# Fitting a minibinder to a GRAM domain

A phenylalanine, flanked by two aspartates on a beta strand, offered an oily ring in the middle of an acidic stretch. It belonged to our target, a GRAM domain-containing protein from malvids.

Here is the target sequence: MGGLEKIYKRLFRVYDEEKLFKAYQCYLSTTAGPIAGLLFISSKKIAFCSERSIKVASSKGDLIRVHYKVSIPLCNIKGVNQSINSEKPSQKYIQVVTVDDFDFWFMGFLSYQKAFNCLEQARSLSFEQ

And here is the starting minibinder: MKKYKPIKVKPADKDSKDPAVTLEFYSDDEDGNVLITIIIDKKGNVAAKDVTGDFKVFFLLSKKGKAEIFEVDENGNVSAYEEEE

A model of the two together, with the target as the first chain:
Amino acid sequence: MGGLEKIYKRLFRVYDEEKLFKAYQCYLSTTAGPIAGLLFISSKKIAFCSERSIKVASSKGDLIRVHYKVSIPLCNIKGVNQSINSEKPSQKYIQVVTVDDFDFWFMGFLSYQKAFNCLEQARSLSFEQ
Amino acid sequence: MKKYKPIKVKPADKDSKDPAVTLEFYSDDEDGNVLITIIIDKKGNVAAKDVTGDFKVFFLLSKKGKAEIFEVDENGNVSAYEEEE
Repeated sequence: MGGLEKIYKRLFRVYDEEKLFKAYQCYLSTTAGPIAGLLFISSKKIAFCSERSIKVASSKGDLIRVHYKVSIPLCNIKGVNQSINSEKPSQKYIQVVTVDDFDFWFMGFLSYQKAFNCLEQARSLSFEQ
Repeated sequence: MKKYKPIKVKPADKDSKDPAVTLEFYSDDEDGNVLITIIIDKKGNVAAKDVTGDFKVFFLLSKKGKAEIFEVDENGNVSAYEEEE
């Protein structure tokens, strides 16, 4: 837990009373395909950091490698939903929907149900405040 | 192959302390310098900051079931595109 907190504080802004609850290895679905990384769940936000670089193009056509982070405060999450591909039940997704109707699809969790429960609990606690 | 059409997005406050979504793209070197930050506010307005060049930034965000992608020029101007049906 201490090592994860150090990584979290290095990667993301941490507010004074913010507590890190859990981190889960998973993939974030993107137009570049699934990106492996860590999903951090805290008392204030969810935060995803890619484990591997992705290729993006400059206007000159050069490909460069970058890492990717997403940060979404819990107060801006209006829904956390489970989704299971009925044709491929091993493909389980967690959909996070923001108040402005963007959605983020996380997949490939080793501990899918634990990750979903943690996300739902964290979001519910943020609404009680 | 999916096709994308341009859509209009309003600018967000790039200096906001309370964005709805923050996306960062940073270098793959040991220093980890930020190359571009994309901020989306609670109304869906978009801004870019910390821009070190121009990029085609592609990621699968969906909005009401349609993918959206963003391009950012060297001046921080954001162009948005939405998946055609």

All the structures were modeled, and every effect on binding is an estimate that no experiment has checked. Each mutant was made from the best design so far, which I'll call the reference, and compared with it. Replacements were always in the binder.

## The threonine loop and the paired strands

Let's begin with L60->F. The binder's leucine, in its fifth strand, rested against target loop residue T31 and made a backbone hydrogen bond to it. With this replacement applied, predicted binding was reduced. The ring touched target A32 instead, and a salt bridge from binder E24 to target K69 also disappeared. Losing those polar links may have been the cost.

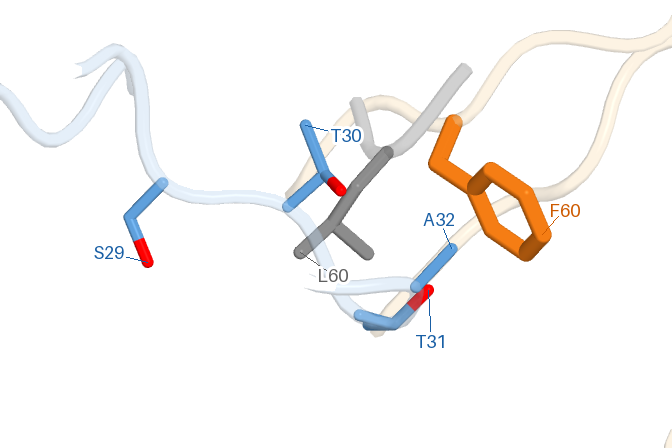
L60->F beside target T30, T31 and A32, with the old side chain gray, the new one orange and target residues blue. Only one of the repeated predictions is pictured each time, with dashes for its possible hydrogen bonds; the text goes by what most predictions agree on, which may be fewer bonds.

Next came E24->Y/D54->L. Binder E24, in the second strand, formed that salt bridge, while binder loop residue D54 hydrogen-bonded to target S59. The computed outcome was a loss of binding. Both new residues made backbone bonds to the same partners, but tyrosine could not pair charges with lysine. That may have mattered, though neither replacement was tested alone.

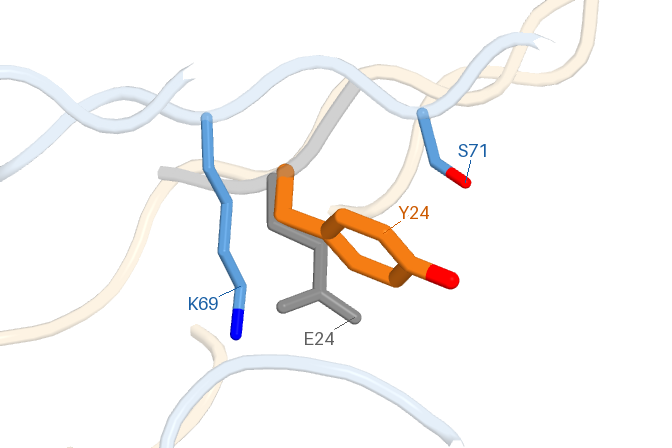
E24->Y with target K69 and S71.

L60->Y returned to the leucine on target T31. In silico, this mutant's affinity declined relative to the reference. Tyrosine stayed against the threonine but, like phenylalanine, lost the backbone bond, suggesting that a ring shifted the local fit in this background.

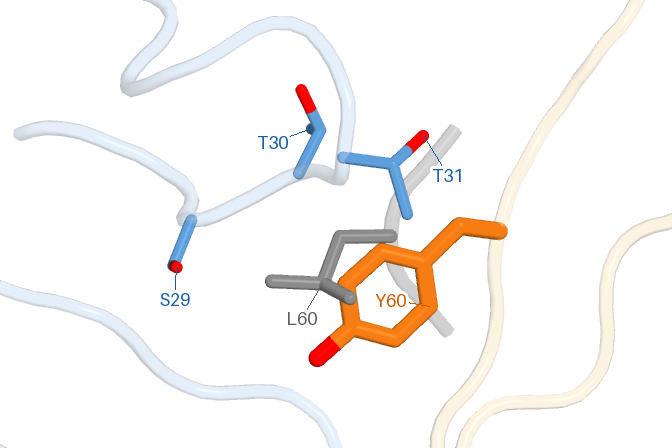
L60->Y near target S29, T30 and T31.

## The flanks of the sheet

In I40->F/F55->N, the binder's isoleucine had touched target F102, our opening phenylalanine, and binder F55 had covered target V56 and I64. For this binder, the pair was predicted to hinder binding. The new F40 kept its partner, while N55 only grazed target I64. Lost hydrophobic cover was a plausible cause, although crowding at position 40 could not be excluded.

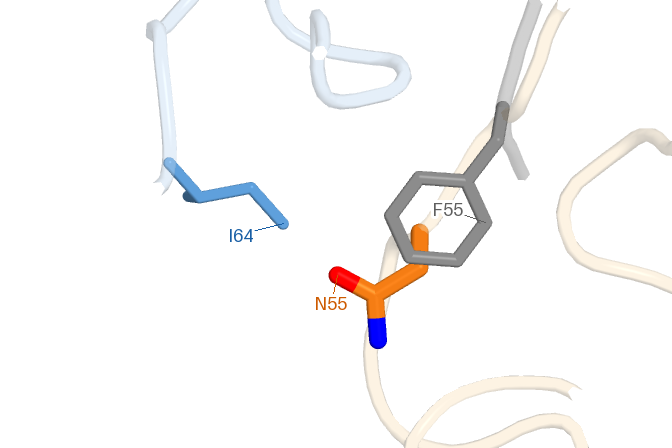
F55->N beside target I64, with the old binder laid onto the new pose.

D28->N altered a binder loop aspartate that hydrogen-bonded to target S53 and H67 and leaned on target R65. If the binder took on this replacement, the models suggested, its engagement would likely be preserved. Asparagine held on to the histidine alone, so the charge seemed dispensable when size and hydrogen bonding were retained. The reference stayed unchanged.

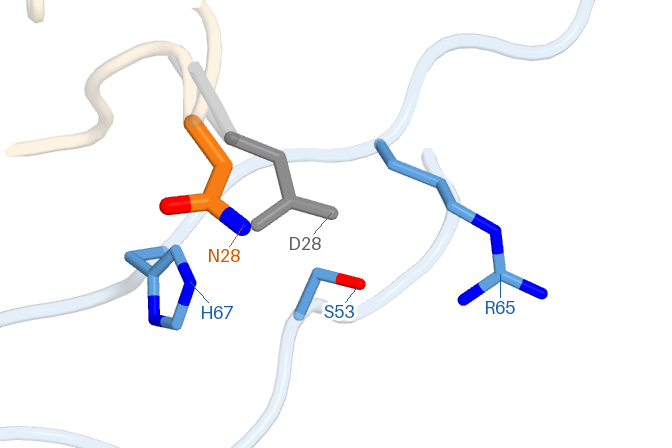
D28->N among target S53, R65 and H67.

Next door, S27->V replaced a serine that only brushed target R65 and H67. There was reason to expect weaker binding, though with some doubt. Valine made little contact itself, and binder L23 and F25 came away from target Y68 and V66, respectively. Perhaps the branched side chain disturbed how the strand sat.

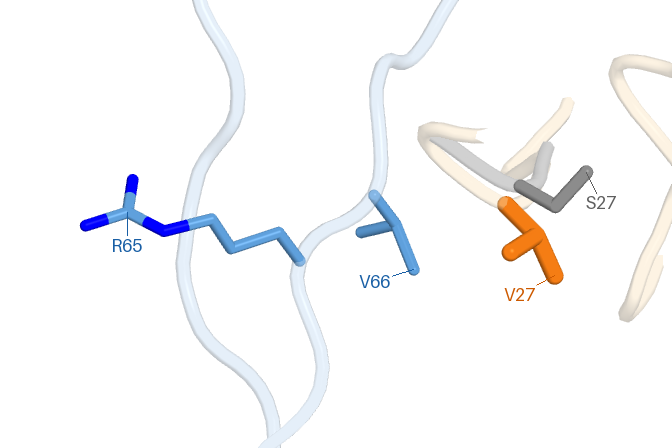
S27->V next to target R65 and V66.

## The hydrophobic patch and its surroundings

Still working from the starting design, V21->F enlarged a second-strand valine that lay against target I72 and F104. With it applied, modeled binding was enhanced. The ring kept both partners and also reached target T98 and F102, presumably filling hydrophobic space that valine had left open. This mutant became the reference.

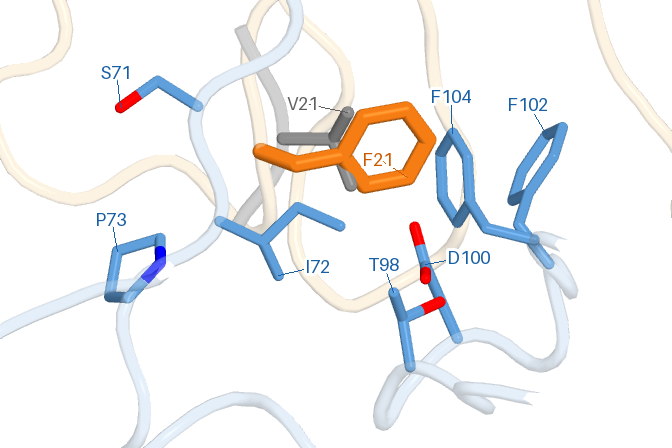
V21->F amid target I72, T98, F102 and F104.

Then came L23->V/L60->F. Binder L23 sat on target Y68 and V70, and binder L60 by now touched target T30. The predicted outcome was a gain in binding, and both replacements were carried forward. Valine kept the same partners, phenylalanine met target A32, and binder Y26 reached target L11.

Remember that L60->F had fared worse alone. Here the leucine had no backbone bond to target T31 left to lose, which may have made the ring easier to accept. The gain itself could not be assigned to either replacement.

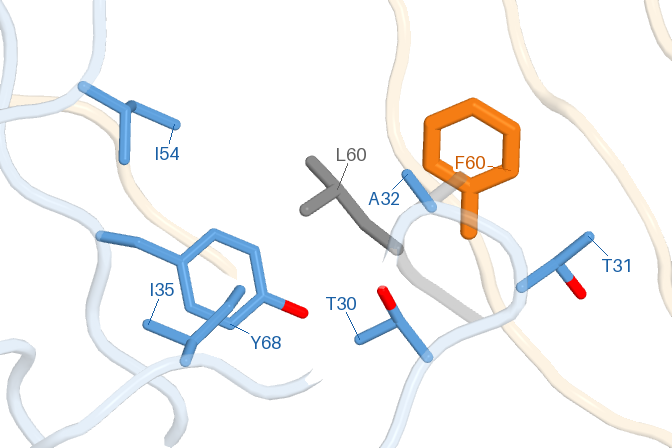
L60->F with target T30, T31, A32, I35, I54 and Y68.

L61->W changed a fifth-strand leucine nestled against target F102 and F104. This mutant's computed affinity fell below that of the reference. Tryptophan merely skimmed target F102 and D103, and binder G65 lost its backbone bond to that aspartate. The indole was probably too bulky to settle where leucine had.

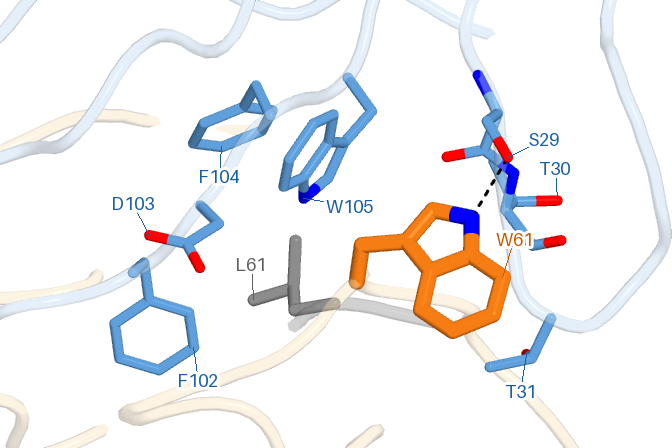
L61->W near target F102, D103, F104 and W105.

## Along the second strand and its neighboring loop

D28->E/D41->K changed two binder aspartates. D28 contacted target S53, R65 and H67, while D41, in the third strand, scarcely reached target D100. For this binder, the combination was predicted to hinder binding severely. No reliable bound arrangement emerged, so there were no contacts to explain the result or to separate the longer side chain from the reversed charge.

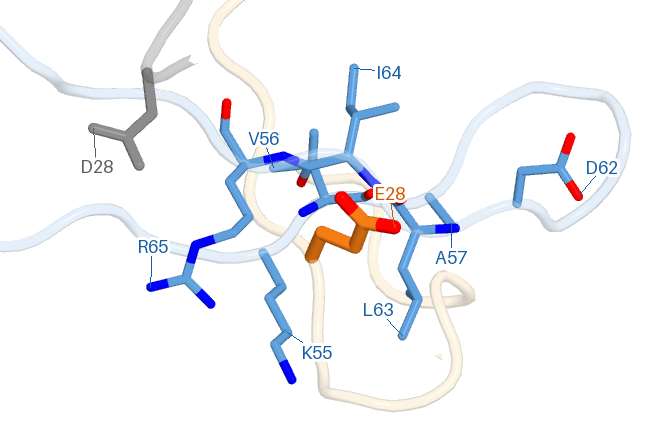
D28->E with the mutant laid onto the earlier design's pose, near target V56, A57, I64 and R65.

With E24->W, we return to the glutamate that held target K69 through both backbone pairing and a salt bridge. If the binder took on tryptophan, its engagement was expected to be enhanced. The backbone bond survived, and the indole spread across target K69, V70 and S71. That broader cover apparently outweighed the lost salt bridge, whereas the earlier tyrosine had reached only the lysine. This mutant became the reference.

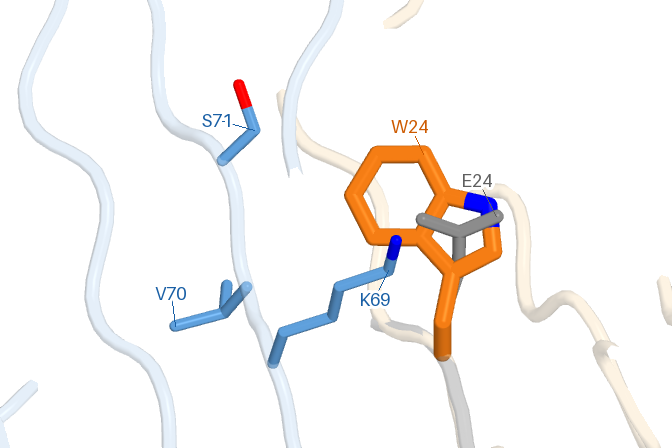
E24->W alongside target K69, V70 and S71.

F21->R replaced the ring lodged among target I72, T98, F102 and F104. There was reason to expect far weaker binding. Arginine kept the two phenylalanines and formed a salt bridge with target D100, but gave up the isoleucine and threonine. The new ion pair probably could not repay the lost packing and the cost of bringing a charge into an oily patch.

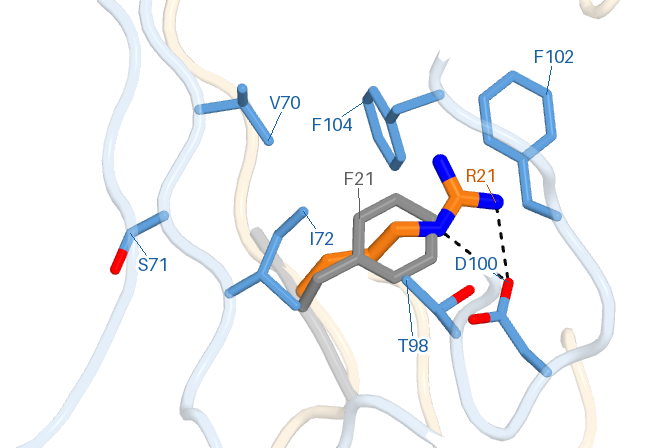
F21->R among target I72, T98, D100, F102 and F104.

Two residues along, V23->Y changed the valine resting on target Y68 and V70. With it applied, predicted binding was sharply reduced. The binder could not be placed with confidence, leaving no contacts to inspect. Since leucine and valine had both fitted, tyrosine may simply have been too large.

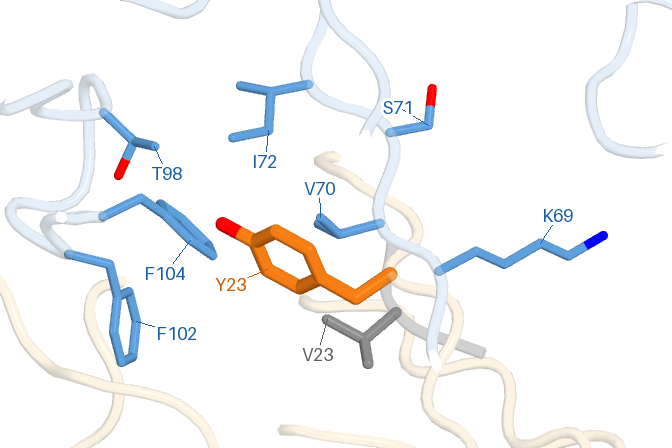
V23->Y with the mutant overlaid on the earlier design's pose, near target V70, I72, F102 and F104.

## The polar rim

F60->S exchanged the ring lying against target T31 and A32 for a small hydroxyl side chain. The modeled outcome was no real change in binding, and the reference kept its phenylalanine. Serine touched and hydrogen-bonded to target T31, while binder D54 gained a salt bridge with target K60. Polar contacts seemed able to stand in for the ring.

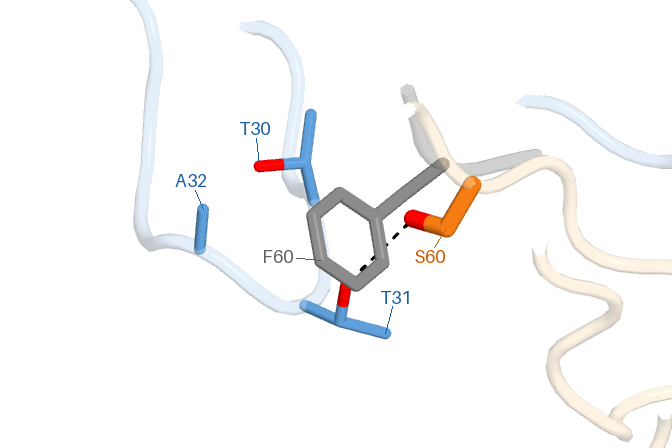
F60->S beside target T30, T31 and A32.

In D28->E/K56->S, the binder's aspartate had hydrogen-bonded to target S53 and H67, and its loop lysine had rested on target S59. In silico, affinity dropped far below the reference. No trustworthy complex emerged. Both mutants carrying glutamate here had fared badly while asparagine was tolerated, which cast suspicion on the extra length, but D28->E was never tested alone.

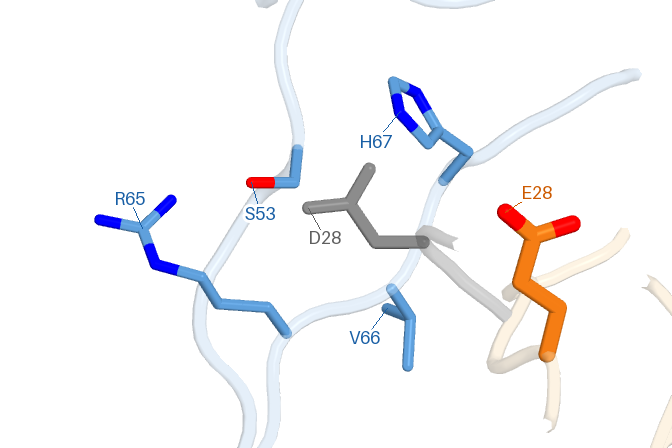
D28->E with the mutant superimposed on the earlier design's pose, beside target S53, R65, V66 and H67.

E74->D shortened a binder loop glutamate that made only glancing contact with target S59. For this binder, the replacement was predicted to be neutral, and it was not kept. Aspartate had no consistent contact with the target, so there was probably little at stake.

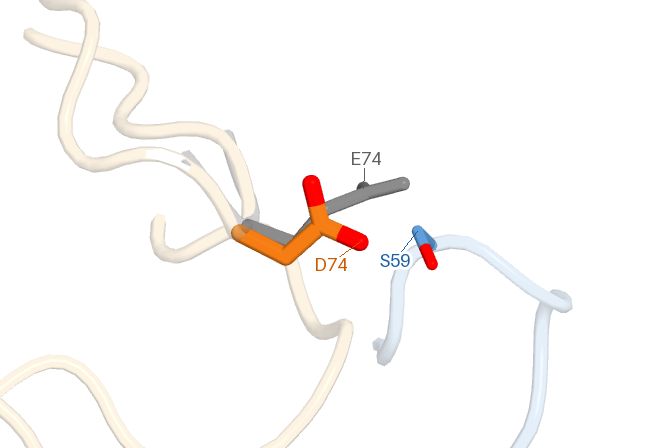
E74->D near target S59.

## The whole interface

The best design overall carried V21->F/L23->V/E24->W/L60->F. Its predicted binding was far better than that of the start, and its interface was modeled with confidence.

Here is its sequence: MKKYKPIKVKPADKDSKDPAFTVWFYSDDEDGNVLITIIIDKKGNVAAKDVTGDFKVFFFLSKKGKAEIFEVDENGNVSAYEEEE

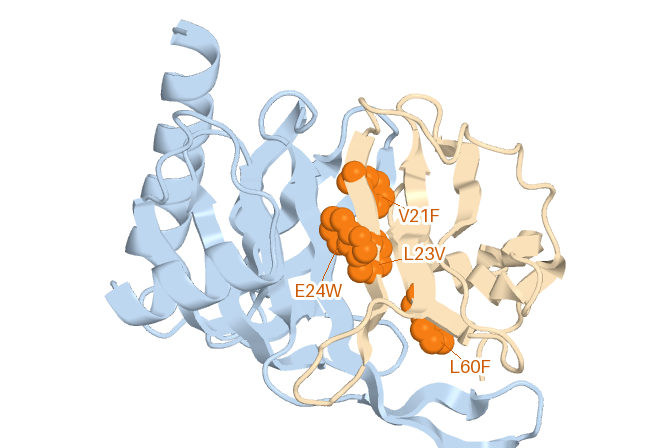
The whole final complex, with the target pale blue, the binder pale orange and side chains that differ from the start as orange spheres.

So what did this target want from a binder? The predictions favored backbone pairing along two strands: binder T22, W24 and Y26 with target S71, K69 and H67, and binder S62 and K64 with target D103 and D101. On that frame, they favored phenylalanine at binder position 21 and leucine at 61 against target F102 and F104, a compact aliphatic residue at 23, and a broad tryptophan at 24.

At the binder's edges, they favored a short hydrogen-bonding residue at 28 and, less certainly, a hydrophobe at 55. Position 60 depended on context and eventually accepted either phenylalanine or serine. The models argued against arginine at 21, tyrosine at 23 and tryptophan at 61, and more tentatively against valine at 27 and glutamate at 28. Extra bulk seemed to pay where the target had room to receive it.